# Reshaping a nanobody against a thioredoxin family protein

The target is a thioredoxin family protein from Microbacteriaceae, possibly a single domain of it, and the binder is a nanobody. All structures and outcomes here come from computation rather than experiment.

Target: MATIELLHIAGCPNSELTLVRLQRAVDNAMPSNTLITSTVVDSAETAAQVPFAGSPTILVDGVDLFPTDGRTTDLACRIYHTPNGPAGSPTQQQIEAALAAHG

Starting nanobody: QVQLVESGGGLVQAGGSLRLSCAASGRLSSSYVMGWFRQAPGKEREFVAVVASSTGETDYAHSVKGRFTISRDNAKNTVYLQMNSLKPEDTAVYYCAVLMFGPDGLLRTYWGQGTQVTVSS

Modelled complex:
């Protein structure tokens, strides 16, 4: 059973939208009632204890759904490369594709 | 508590337009997603469109993209849905929604009472 978690910081603007997109992607690609947890990363200590790569980070089974070259302990907002250019959230289609490839 | 007030529904001929509005009040967090879902008779409620309060970024269901436009007035915590080129399959009760994190870290959805949109052929 996959464990899905969104890591976010309160100061970054796209966590809610990302979670909406993630929920829709999970509903389309995974069993009904799959739960997504979210975790506020509120310190550098907390960031160091998870594979955080900026807010938001999406984990499936503890692994970043969008692997990057590095983790960070900085409480920073993440940039995703999308077909529409750099953004603070992956697109719905990117999340769906990443979930399908995971599985 | 969050209260949502929708308006703007009604009856329209196919090809016509309607503009829905929804004002949110109450205990809103500093960041939230607001938008519209709809439910046709005998079907499950489905996503239509959302906008992020902080960035203005939007998402649309495939079935409405290019025909519907969501917009926002953050000073009034209000969103609008401009619905153009309406089709009979757009007939549904349209529900305004606010989505924001609760204290438990889960995304919570707050719903309005809904407004009927009926598109005649």

Residues are numbered sequentially along each chain, without an antibody numbering scheme.

The starting design sits against a target helix. In CDR1, S31 hydrogen-bonds to target E16, and V33 packs against target E16 and L17. Framework F47 rests on target R24. CDR2 supplies salt bridges, from E57 to target R21 and from D59 to target R21 and R24. In CDR3, F101 and L107 cover target L19, while the G105 backbone hydrogen-bonds to target S38 on a strand.

Each candidate is compared with its parent, the best design so far.

## 1. Y32K/S53M

With Y32K/S53M, predicted binding is essentially unchanged. CDR1 position 32 only grazes target E16, as tyrosine or lysine, and CDR2 position 53 makes no lasting contact in either form. Neither new side chain finds a partner, and the parent stays.

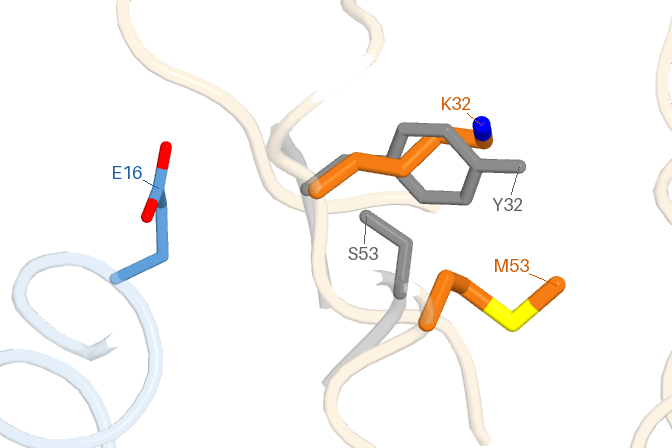
Y32K/S53M near target E16, with old side chains gray, new ones orange and target residues blue. Only one of the repeated predictions is pictured each time, with dashes for its possible hydrogen bonds; the discussion ignores those that don't recur across predictions.

## 2. E57R/G105N

E57R/G105N is predicted to impair binding. Arginine 57 keeps touching target L17 but trades the salt bridge with target R21 for a hydrogen bond to target N14. N105 pairs with the target S38 backbone. The pose shifts, and D59 loses its bridge to target R24, so the cost may lie in lost charge pairing.

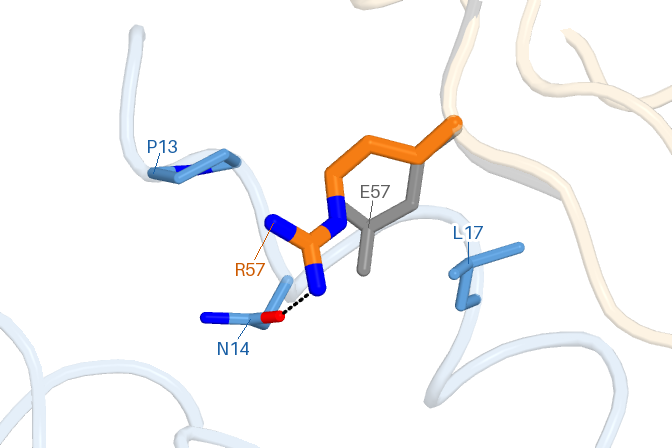
E57R by target P13, N14 and L17, with the old binder laid onto the new pose.

## 3. Y32K/E57R

Y32K/E57R is predicted to bind far more weakly, and no reliable pose emerges. Y32K was tolerated earlier, so suspicion falls on E57R, which puts a positive charge where target R21 had an acidic partner.

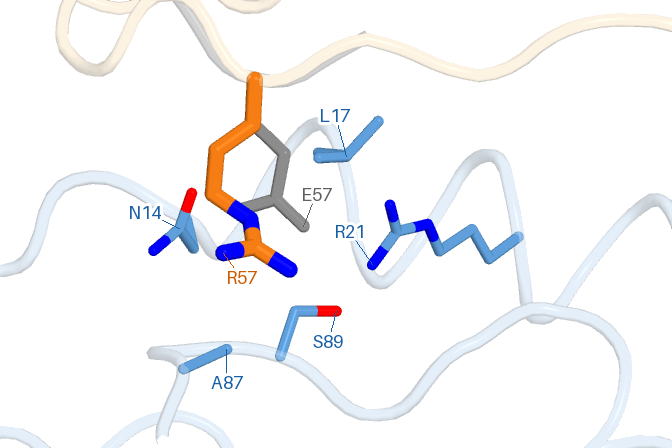
E57R laid onto the earlier pose, near target N14, L17 and R21.

## 4. S31R/V33T

S31R/V33T is predicted to be very harmful, leaving the binder's placement uncertain. In CDR1, bulky arginine replaces a serine bonded to target E16, and polar threonine replaces a valine packed against target L17. Either could be responsible.

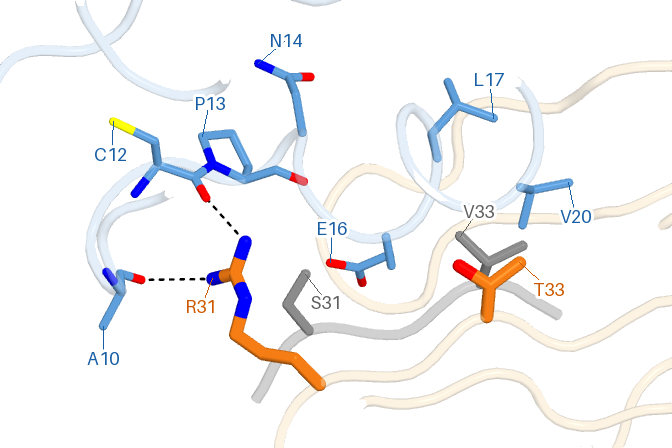
S31R/V33T beside target E16, L17 and V20.

## 5. S31N/F101W

Predicted binding is reduced by S31N/F101W. Tryptophan keeps the phenylalanine's contacts with target H8, S15, E16 and L19, reaches L6 and S38 as well, and hydrogen-bonds to S15. Asparagine 31, however, loses the hydrogen bond to target E16. That loss may outweigh the larger ring's reach, though the two changes cannot be separated.

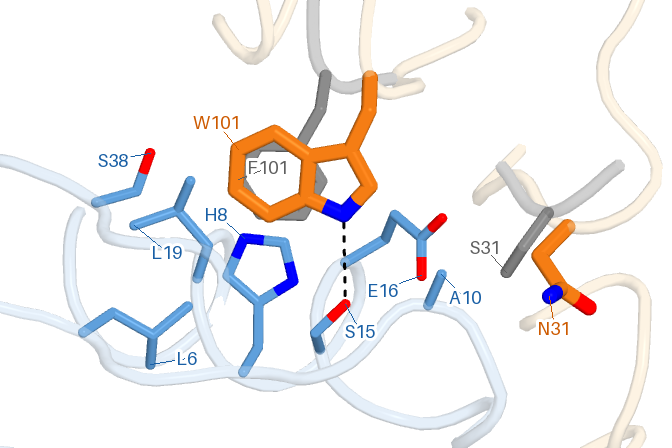
S31N/F101W among target H8, S15, E16 and L19.

## 6. E57Y/M100K

E57Y/M100K is predicted to weaken binding sharply, and the complex cannot be modelled with confidence. CDR3's M100 only brushed target E16, whereas E57 paired with target R21. Tyrosine cannot form that salt bridge, a plausible cause of the decline.

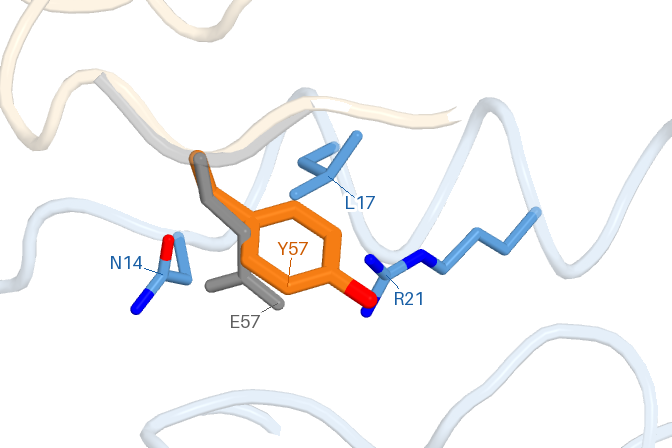
E57Y laid onto the earlier pose, near target N14, L17 and R21.

## 7. T55S/E57L

T55S/E57L is predicted to bind more weakly. In CDR2, serine 55 gains a hydrogen bond to the backbone of target P13, and leucine 57 packs on target P13 and N14. As the pose shifts, the salt bridges from E57 to target R21 and from D59 to target R24 disappear. The new contacts apparently fail to compensate.

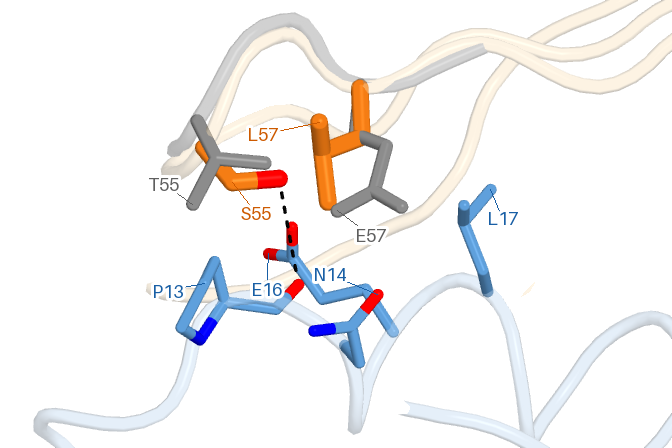
T55S/E57L by target P13, N14, E16 and L17, with the old binder laid onto the new pose.

## 8. G105N/L106I

G105N/L106I is predicted to improve binding greatly. N105 makes a backbone-to-backbone hydrogen bond with target S38, and isoleucine 106 packs on target L35, where leucine merely skimmed S38. Its β-branched side chain may suit an extended CDR3 lying along the target strand.

The pose shifts, bringing V50 onto target V20 and A52 and S53 onto target E16. The bridges from E57 to target R21 and from D59 to target R24 are lost, so neither appears essential. This candidate becomes the parent.

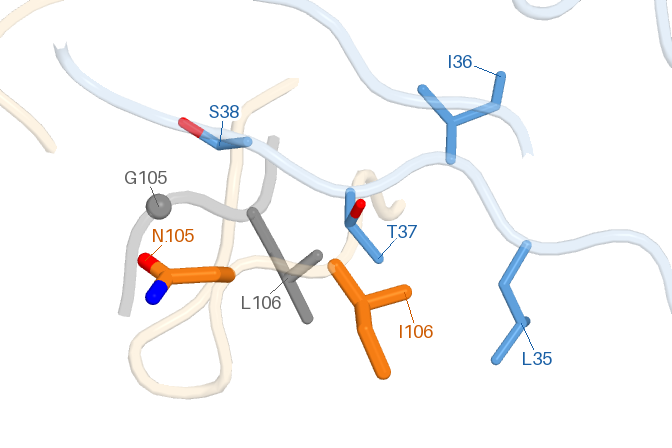
G105N/L106I along target L35, I36, T37 and S38.

## 9. V33A/N105G

V33A/N105G is predicted to be harmful. Valine 33 was packing against target E16, L17 and V20, which alanine barely reaches. Glycine 105 keeps the backbone bond to target S38. The contacts thus point to lost packing at 33, although glycine's flexibility could also matter.

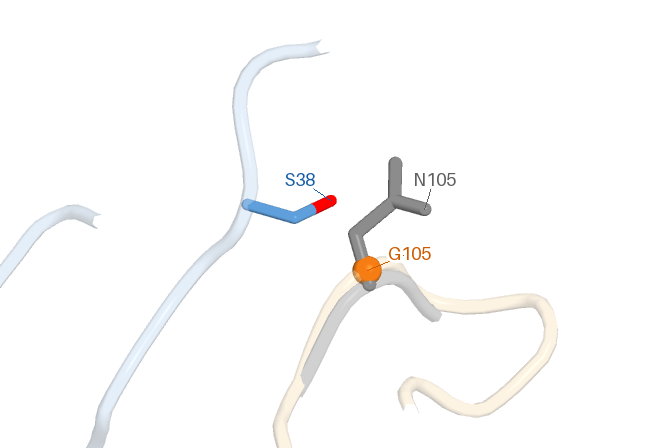
N105G next to target S38.

## 10. V33I/A52L

Predicted binding falls with V33I/A52L. Isoleucine 33 keeps target E16 and V20 but loses L17, which leucine 52 picks up. D59 regains its bridge to target R24, yet binder F47, T55 and E57 each lose a packing contact. Two larger side chains may crowd a snug fit against the helix.

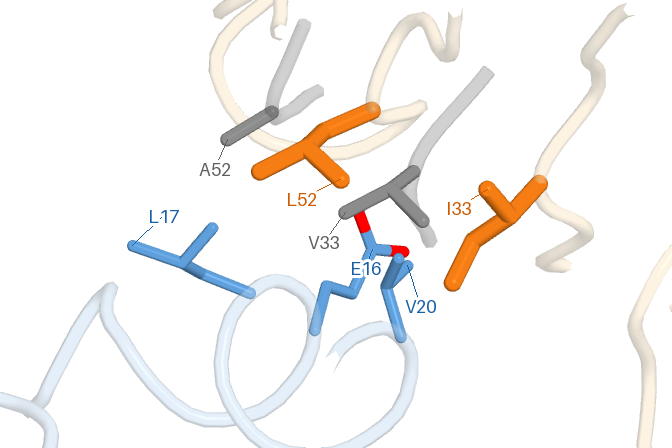
V33I/A52L against target E16, L17 and V20.

## 11. D59E/L107T

D59E/L107T is predicted to impair binding severely, with no dependable pose. In the parent, L107 packs on target L19, Q23 and I36 and pairs with the I36 backbone. Threonine is short and polar for this largely hydrophobic site. Glutamate 59 keeps its charge, but its extra length could disturb the bridge to target R21.

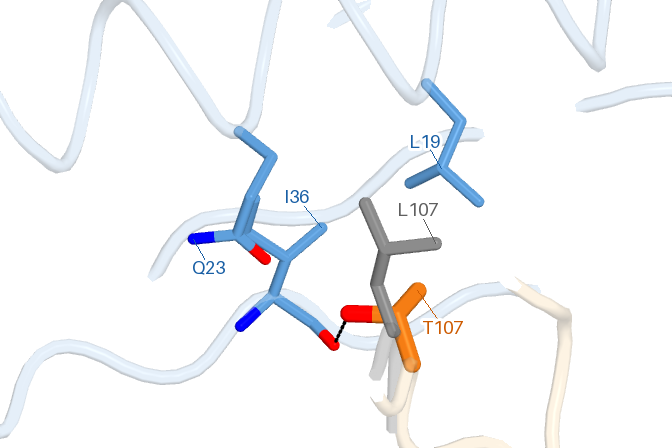
L107T near target L19, Q23 and I36.

## 12. L107V/T109N

L107V/T109N is also predicted to bind much more weakly, and its pose is unresolved. CDR3's T109 hardly touched target Q23, making position 107 the likelier cause. Valine is hydrophobic but, like threonine, short and β-branched, which suggests that leucine's reach matters.

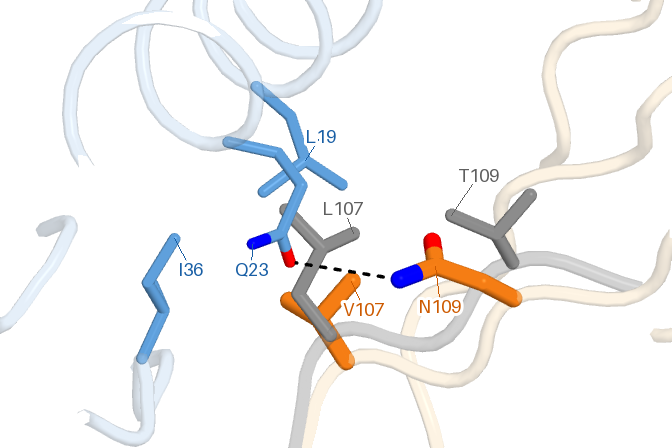
L107V/T109N near target L19, Q23 and I36.

## 13. T55S/E57L

On the current parent, T55S/E57L is predicted to strengthen binding. Serine 55 still packs on target P13 and adds backbone and side-chain hydrogen bonds to target E16, although S53 loses its backbone bond there. Leucine 57 covers target N14 as well as L17.

The same pair was predicted to be harmful in candidate 7. Here E57 has already lost its salt bridge, so replacing it probably costs little. This candidate becomes the parent.

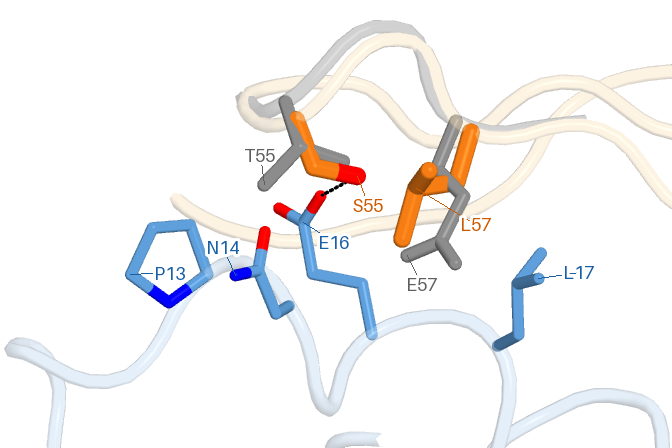
T55S/E57L against target P13, N14, E16 and L17.

## 14. D59G/T109N

With D59G/T109N, predicted binding is greatly reduced. Glycine 59 cannot form the salt bridge to target R21, and V33 slips off target L17. Position 109 grazes target Q23 both before and after, so the missing bridge is the more likely explanation.

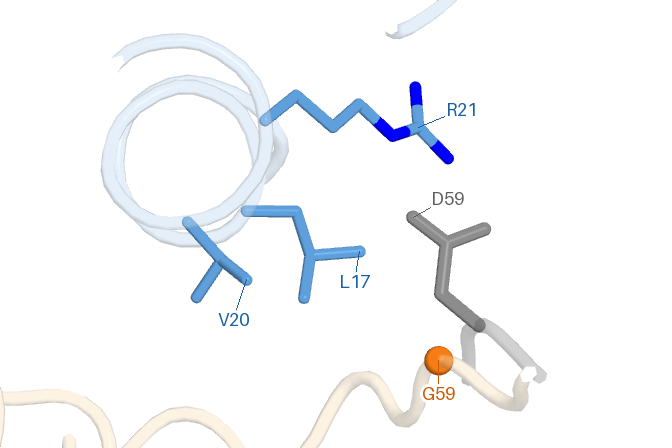
D59G near target L17, V20 and R21.

## 15. S54A/S55M

S54A/S55M is predicted to weaken binding substantially. Both CDR2 serines hydrogen-bonded to target E16 through backbone and side chain. Alanine and methionine lose all of these bonds, though methionine still packs on target P13. S53 regains a backbone bond to target E16, but that seems too little for a carboxylate deprived of its hydroxyl partners at 54 and 55.

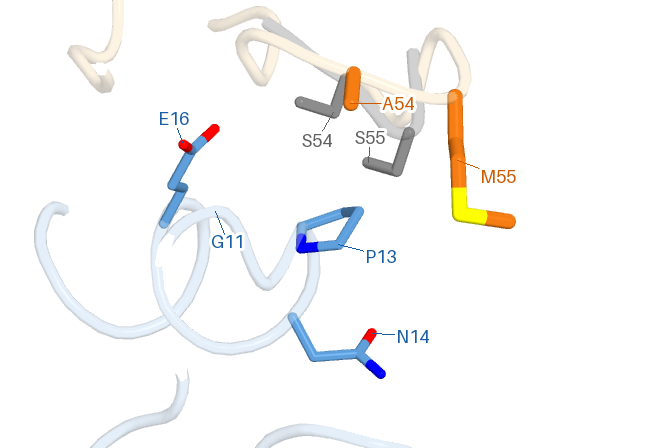
S54A/S55M beside target G11, P13, N14 and E16.

## 16. V50T/D59V

V50T/D59V is predicted to be highly harmful, and no trustworthy pose is found. Threonine introduces a hydroxyl where CDR2's V50 packed on hydrophobic target V20, while valine 59 removes the charge facing target R21. Both may contribute.

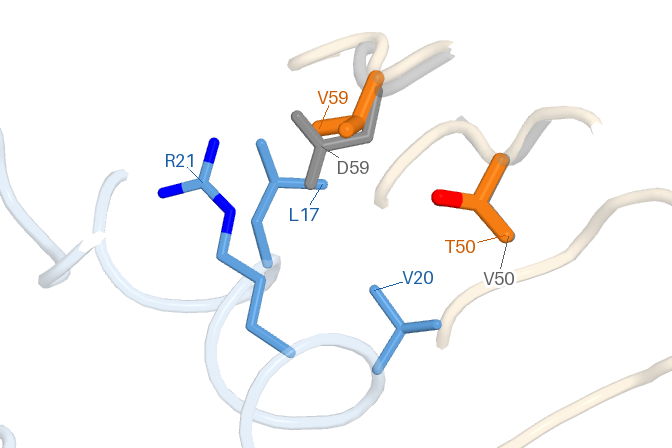
V50T/D59V laid onto the earlier pose, near target L17, V20 and R21.

## 17. L99D/F101L

L99D/F101L is predicted to bind far more weakly, again without a settled pose. In CDR3, L99 packed on target V20 and Q23, and F101 spanned target L6, L19, I36, T37 and S38. Adding a charge and removing the aromatic ring probably undermine this hydrophobic patch.

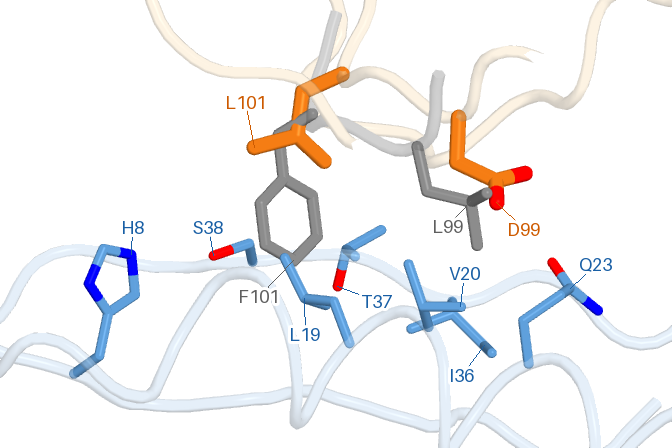
L99D/F101L near target L19, V20, Q23, I36 and S38.

## What this target wants

The best design is candidate 13, which carries T55S/E57L/G105N/L106I. It has a confidently modelled interface and is predicted to bind much more tightly than the start.

Final nanobody: QVQLVESGGGLVQAGGSLRLSCAASGRLSSSYVMGWFRQAPGKEREFVAVVASSSGLTDYAHSVKGRFTISRDNAKNTVYLQMNSLKPEDTAVYYCAVLMFGPDNILRTYWGQGTQVTVSS

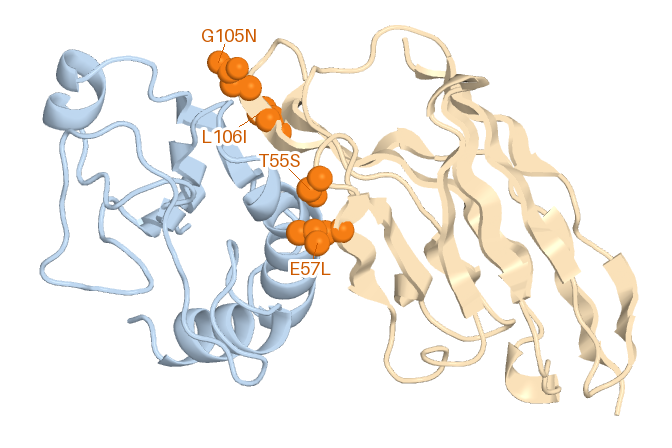
The final complex, with the target pale blue, the binder pale orange and side chains that differ from the start as orange spheres.

The predictions favor a CDR3 that pairs with the target strand, through backbone bonds from N105 to target S38 and from L107 to target I36, with I106 on target L35. They favor hydrophobic cover of target L19 and V20: phenylalanine at 101, leucines at 99 and 107, and valines at 33 and 50, with F47 spanning target V20 and R24.

Target E16 appears best served by small hydrogen-bond donors, the serines at 31, 53, 54 and 55, with alanine at 52. Target R21 favors aspartate at 59. Leucine at 57 suits target N14 and L17, but is favored only alongside the CDR3 changes.

The predictions argue against shortening L107, resizing V33, adding polarity to the hydrophobic patch, replacing D59 or stripping target E16 of its serine partners. Because every candidate carries two changes, these preferences for single positions remain inferences.